The nanobody in this example covered a largely helical patch on its target, phosphoribosylglycinamide formyltransferase, where charged side chains lay beside small and hydrophobic ones. None of these binders was made or assayed, so every structure and binding effect described is a prediction.

Target sequence: MPHPIMFSDDDPLLAKVRKVALGFPEAFEKVSHGRPAFFVSKMFVMYGGSVRPQTKGADYVQYPRSIMVKVDESDRRALEQDRRFFYPAYLGPSGWLGLDLAATKKVDWNEVTELIDASYRLVAPRKLLLRLDEA

Starting nanobody: QVQLVESGGGLVQAGGSLRLSCAASRSTSSRFTVGWYRQAPGKQRELVADIYGNGSTKYADSVKGRFTIARDNAKNTAYLQMNSLKPEDTAVYYCNALILAGRFKDLWGQGTQVTVSS

The predicted pose of the binder on its target:
Amino acid sequence: MPHPIMFSDDDPLLAKVRKVALGFPEAFEKVSHGRPAFFVSKMFVMYGGSVRPQTKGADYVQYPRSIMVKVDESDRRALEQDRRFFYPAYLGPSGWLGLDLAATKKVDWNEVTELIDASYRLVAPRKLLLRLDEA
Amino acid sequence: QVQLVESGGGLVQAGGSLRLSCAASRSTSSRFTVGWYRQAPGKQRELVADIYGNGSTKYADSVKGRFTIARDNAKNTAYLQMNSLKPEDTAVYYCNALILAGRFKDLWGQGTQVTVSS
């Protein structure tokens, strides 16, 4: 059963995230749980996410204009102290963090690109990483 | 240092065709997203078509079925085939390329005028 669509294809932030993510070797997009998700066999970016409520029965807090990325252990402690980052429901225990792109007036696209690159490198096969480094 | 060189614009009668080209000045990889945008006088710049690094495409509703974006990675060139042109397609067309060569680079061409007469 497909989830309800939780994004607008006219979202200009999604448009740039899509352009960045689909630039990585063998990357492809599909809708996963109603959200745009980017894969190289395993997922390395999802656009949009949520935070589990502390109170049972309460609504999840939605971050529809965000990216969820897998984060290296060495970076996680510092990023978790940055208020723009959130601990996403379901993916958080697997080492993912969310960055709220709507938290500031201007998005730092170099930072976003670096986060997506690092996430890709955590999940992609070694041969694709060699191709990425040669380019 | 990468520059985008656009060509193929001009004057054409309604119902006619044009092919725009956008050539990158240096070798690019399949990781480039290339797109065409257009801006008519007094209007906001709008997406016409994108072709992503993986080869998939996105079109504005107003051009679906009439325009086709394609790329030739060996020539570092993207093309926009514009068929069944209408006066409403009159605009300056801009090539956009997003390059992931260690840094995010969002490059724009100078633009080429397309004029469709009735």
């Amino acid at each position: 059963m497909p989830h309800p669509i939780m994004f607008s294809d006219d979202d200009p932030l999604l448009a740039k995230v899509r352009k960045v993510a689909l630039g990585f070797p063998e990357a492809f997009e599909k809708v996963s749980h109603g959200r745009p998700a980017f894969f190289v066999s395993k997922m390395f970016v999802m656009y949009g996410g949520s935070v589990r409520p502390q109170t049972k029965g309460a609504d999840y807090v939605q971050y529809p204009r965000s990216i969820m990325v897998k984060v290296d252990e060495s970076d996680r402690r510092a990023l978790e102290q940055d208020r723009r980052f959130f601990y996403p429901a379901y993916l958080g225990p697997s080492g993912w963090l969310g960055l709220d792109l709507a938290a500031t007036k201007k998005v730092d696209w170099n930072e976003v690109t670096e986060l997506i690159d690092a996430s890709y490198r955590l999940v992609a096969p070694r041969k694709l990483l060699l191709r990425l480094d040669e380019a | 240092q990468v520059q985008l060189v656009e060509s193929g614009g001009g004057l054409v009668q309604a119902g006619g065709s044009l092919r725009l080209s956008c050539a990158a000045s240096r070798s690019t990889s399949s990781r480039f997203t290339v797109g065409w945008y257009r801006q008519a006088p007094g209007k906001q710049r709008e997406l016409v078509a994108d072709i992503y690094g993986n080869g998939s495409t996105k079109y504005a509703d107003s051009v679906k079925g009439r325009f086709t974006i394609a790329r030739d990675n060996a020539k570092n060139t993207a093309y926009l085939q514009m068929n069944s042109l209408k006066p409403e397609d009159t605009a300056v067309y801009y090539c956009n390329a997003l390059i992931l060569a260690g840094r995010f680079k969002d490059l724009w061409g100078q633009g080429t005028q397309v004029t469709v007469s009735s």

Residues were numbered sequentially along each chain, without an antibody numbering scheme. The patch included target residues Lys16, Arg18, Lys19, Val20, Leu22 and Gly23, along with Trp109 and Asn110. Each step mutated one binder residue in the parent, the best design up to that point.

The first step, Tyr52→Asn in CDR2, made predicted binding much weaker. The tyrosine had rested against target Arg18, Lys19 and Leu22, whereas the variant could not be placed reliably on the target. A short amide probably could not replace the broad ring covering those side chains. The starting design remained the parent.

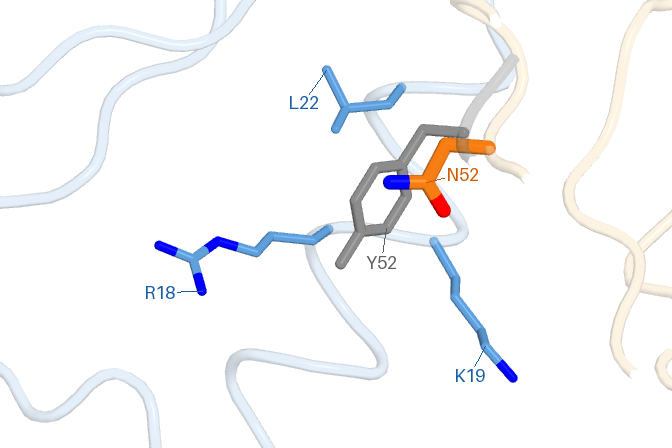
Tyr52→Asn near target Arg18, Lys19 and Leu22, with the old side chain in gray, the new one in orange and target residues in blue. Throughout, dashed lines are the polar contacts of just the one model drawn; only those that persist from model to model count as bonds in the text.

Phe104→Trp in CDR3 left predicted affinity about the same. Phenylalanine had touched target Lys16, Val20 and Trp109, with a backbone hydrogen bond to Asn110. The binder shifted, and tryptophan met target Phe24, Thr113 and Asp117 instead. Gains and losses apparently balanced, and the mutation was not kept.

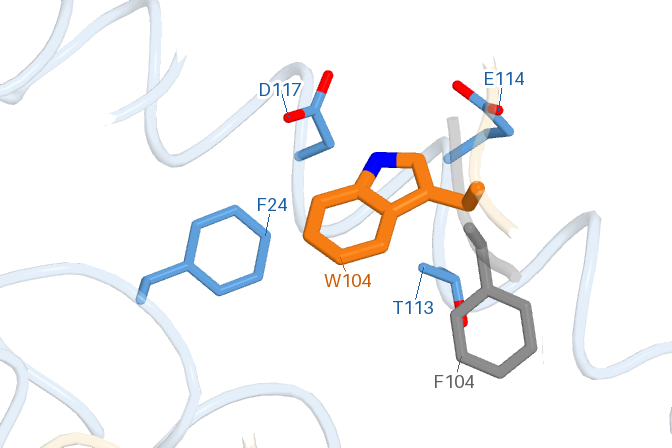
Phe104→Trp with target Phe24, Thr113, Glu114 and Asp117, the old binder overlaid on the new pose.

Thr33→Ala in CDR1 was predicted to improve binding. Threonine had touched target Lys19 and hydrogen-bonded to its backbone. Alanine gave up the bond but kept the packing, while binder Arg31 gained contact with target Phe24. The smaller side chain may have let the loop settle more comfortably. This variant became the parent.

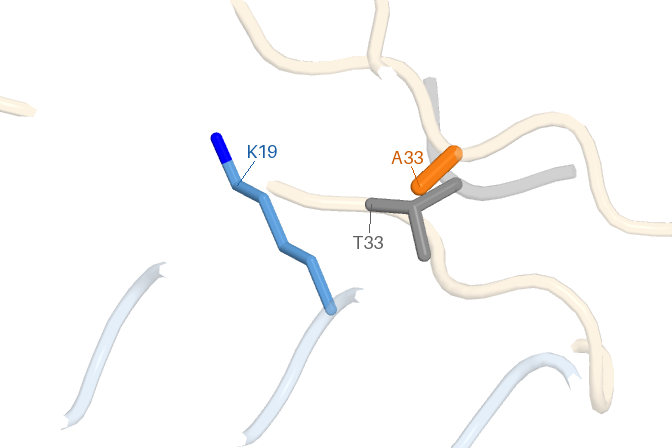
Thr33→Ala beside target Lys19.

With Arg31→Ile, also in CDR1, predicted affinity was far lower. In the parent, arginine hydrogen-bonded to the backbone of target Gly23 and lay against Gly23, Phe24 and Leu132. Isoleucine, shorter and with no side-chain hydrogen-bond donor, made no lasting contact. Neighboring binder Phe32 picked up Gly23 and Phe24, but evidently did not compensate.

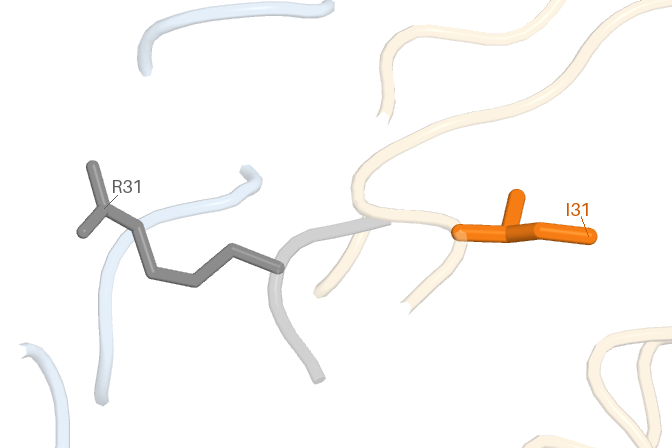
Arg31→Ile, with the old binder overlaid on the new pose and no target residue near enough to draw.

Phe104→Trp was then tried on the Ala33 parent, where predicted binding was weaker. Tryptophan retained the contact and backbone bond with target Asn110 but lost phenylalanine's packing against Lys16, Val20 and Trp109. This time the larger ring found no substitute surface, which may explain why a previously neutral mutation carried a cost.

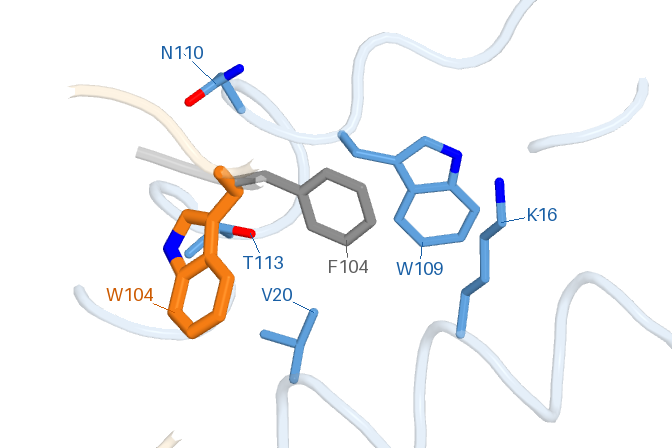
Phe104→Trp among target Lys16, Val20, Trp109, Asn110 and Thr113.

Phe104→Gln lowered predicted affinity. Glutamine held none of the phenylalanine's contacts, including the backbone bond to target Asn110. A flexible polar side chain was probably a poor match for the nonpolar surface of Val20 and Trp109, so Phe104 stayed.

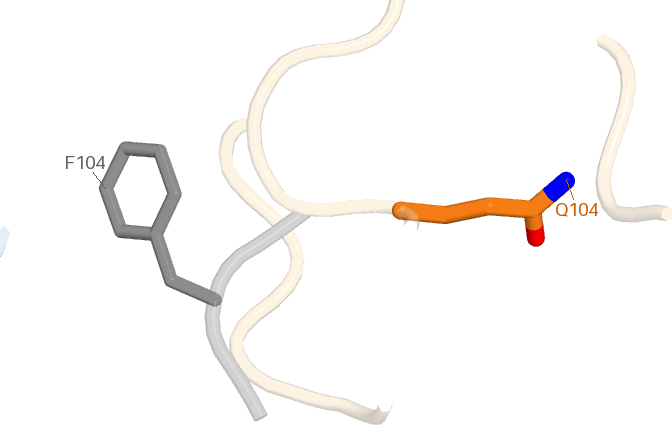
Phe104→Gln, with the old binder superimposed on the new pose and no target residue within drawing range.

Elsewhere in CDR3, Leu98→Trp was predicted to impair binding. Leucine had sat against target Lys19 and Val20. Tryptophan kept Lys19 and reached Lys16 and Trp109, but both it and binder Leu100 lost touch with Val20. The bulky ring may have disturbed the local fit, and leucine was retained.

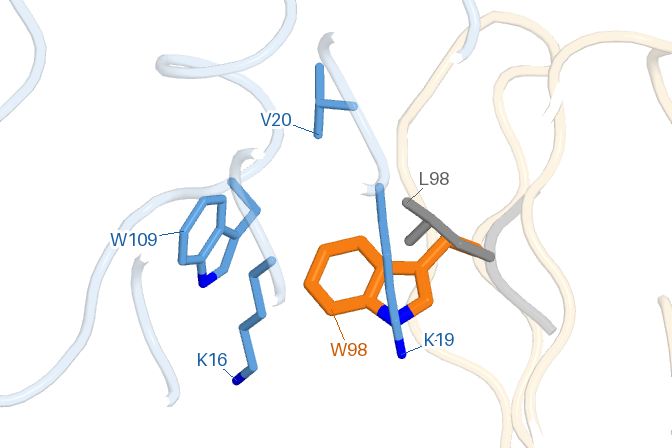
Leu98→Trp with target Lys16, Lys19, Val20 and Trp109.

Predicted binding was much weaker after Tyr52→Arg. The ring's packing on target Arg18, Lys19 and Leu22 was replaced by no dependable binding arrangement. Repulsion from Arg18 and Lys19 could have contributed, but neutral asparagine had fared badly too, suggesting that loss of the aromatic ring was the shared problem.

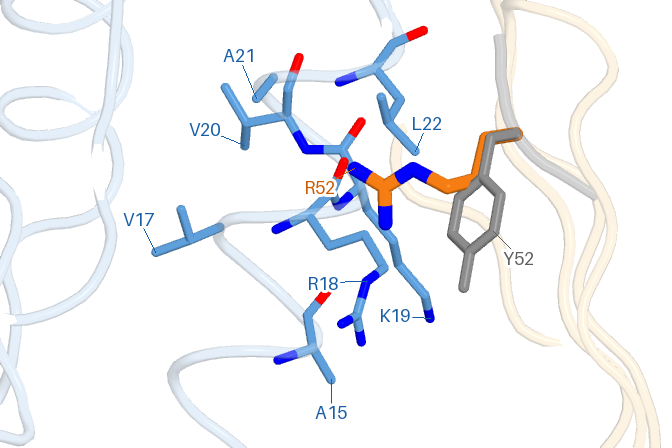
Tyr52→Arg, overlaid on the parent's pose, near target residues including Arg18, Lys19 and Leu22.

Ala33→Glu was predicted to impair binding severely. Alanine had fitted against target Lys19, and with glutamate the binder's position became uncertain. Although an acid beside a lysine might seem attractive, the preference for alanine over both threonine and glutamate suggested that space here was tight.

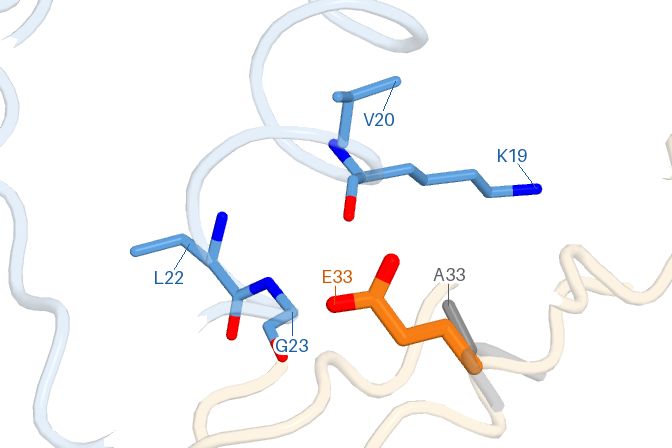
Ala33→Glu near target Lys19, Val20, Leu22 and Gly23.

For Arg31→Trp, predicted affinity was lower. Tryptophan kept neither arginine's bond to target Gly23 nor its packing on Gly23, Phe24 and Leu132. The binder shifted, and its Leu100 and Phe104 left target Val20. Bulk alone apparently could not stand in for a long, flexible hydrogen-bond donor.

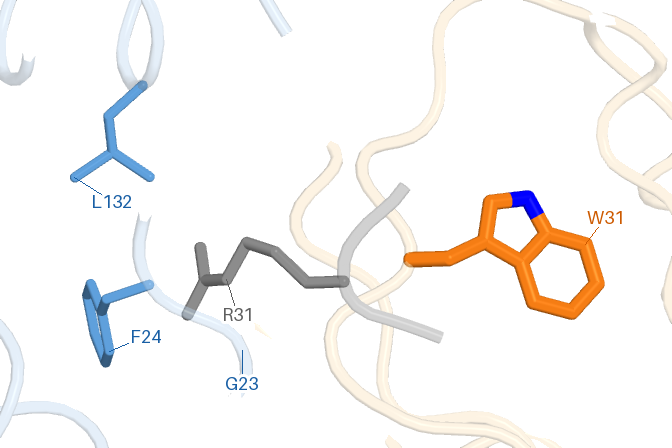
Arg31→Trp with target Gly23, Phe24 and Leu132.

Arg103→Gln in CDR3 made no appreciable difference to predicted binding. Both side chains only grazed target Asn110, consistent with a peripheral position. The salt bridge from binder Asp50 to target Lys19 also disappeared, without an evident penalty. The parent kept Arg103.

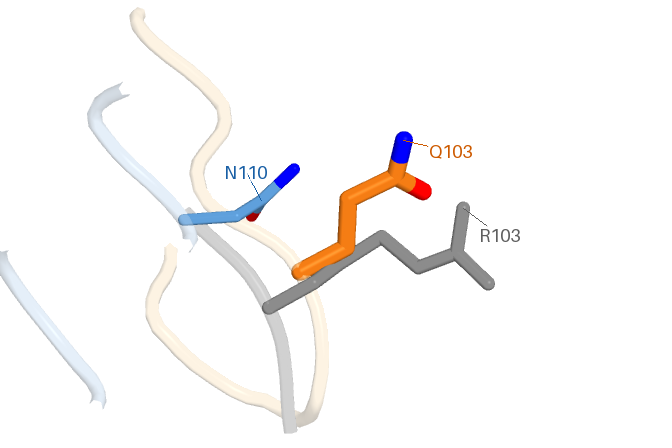
Arg103→Gln beside target Asn110.

Asp50→Ser in CDR2 left predicted affinity much lower. Aspartate had paired with target Lys19, while the short, uncharged serine made no persistent contact. Because the bridge had lapsed harmlessly in other variants, the cost may have reflected removing the negative charge near Lys19 more than breaking one particular bond.

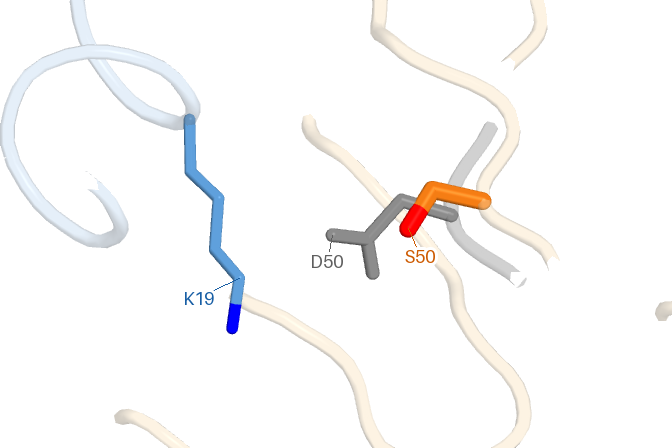
Asp50→Ser near target Lys19.

Gly53→Arg, in the same loop, was predicted to impair binding greatly. Glycine had only brushed target Leu22 and Gly23. The new arginine lay against Gly23 and bonded to its backbone, but binder Arg31 lost its hold on Gly23 and Phe24. The two arginines seemed to compete for one site, and Gly53 stayed.

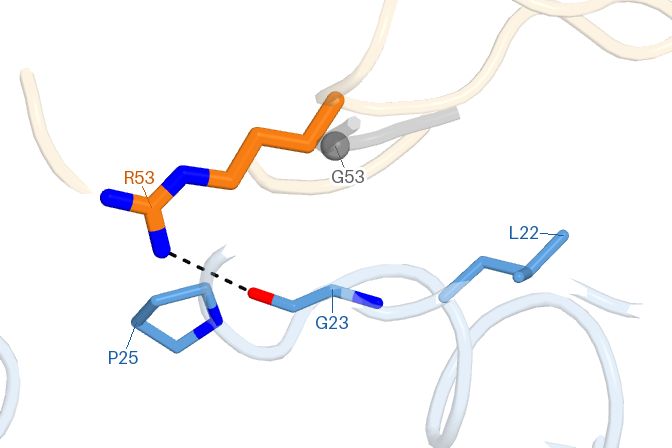
Gly53→Arg with target Leu22, Gly23 and Pro25.

Arg31→Thr gave weaker predicted binding. Threonine lost arginine's contacts with target Gly23, Phe24 and Leu132, although binder Phe32 again moved in. Like isoleucine and tryptophan, it probably lacked the needed combination of reach and hydrogen bonding.

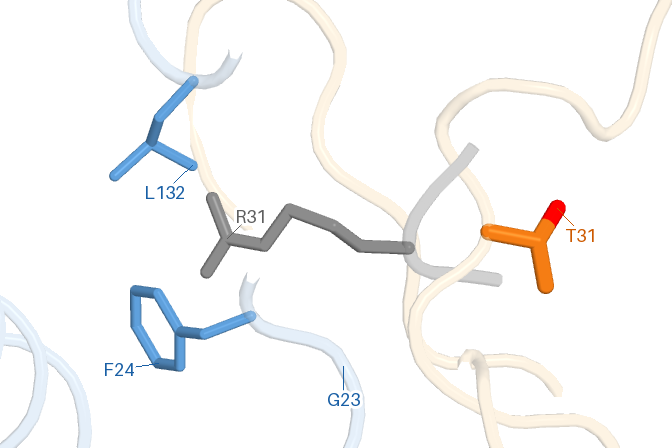
Arg31→Thr near target Gly23, Phe24 and Leu132.

Predicted affinity was higher with Ser30→Thr in CDR1. Neither residue touched the target consistently, so direct contacts did not explain the gain. Binder Phe32 now met target Val20 and Gly23, and Arg103 met Asn110, while Leu98 and Leu100 left Val20. The added methyl group may have adjusted the loop, bringing in Phe32 while Arg31 stayed engaged. The mutation was kept.

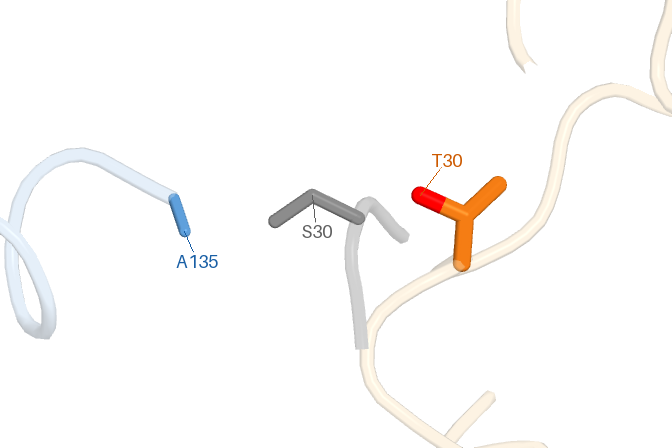
Ser30→Thr with target Ala135.

The best design overall thus combined Thr33→Ala and Ser30→Thr. Its interface was modelled with confidence, and its predicted binding was much stronger than that of the starting nanobody.

Final nanobody: QVQLVESGGGLVQAGGSLRLSCAASRSTSTRFAVGWYRQAPGKQRELVADIYGNGSTKYADSVKGRFTIARDNAKNTAYLQMNSLKPEDTAVYYCNALILAGRFKDLWGQGTQVTVSS

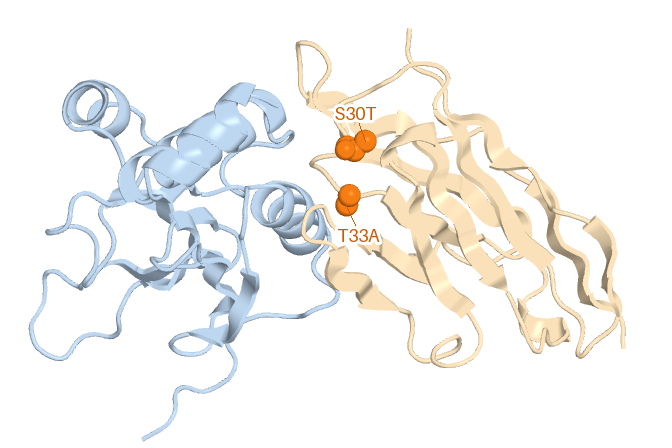
The final complex, with the target in pale blue, the binder in pale orange and the side chains that differ from the start as orange spheres.

The predictions favored a binder built around target Lys19, with acidic Asp50 to complement its charge and aromatic Tyr52 to cover it along with Arg18 and Leu22. Binder Tyr37 and Asn96 also hydrogen-bonded to Lys19, Asn54 bonded to the target backbone, and Lys58 and Asp106 paired with target Asp9 and Lys16, respectively, though none of these was varied.

Around that center, the preferred binder residues were the long Arg31 reaching target Gly23 and Leu132, Phe104 against Val20 and Trp109, the medium-sized Leu98, small residues at 33 and 53, and threonine at 30. The predictions argued against removing the ring at 52 or the charge at 50, replacing Arg31, putting a polar side chain at 104, and adding bulk at 33, 53 or 98, even where it brought new contacts.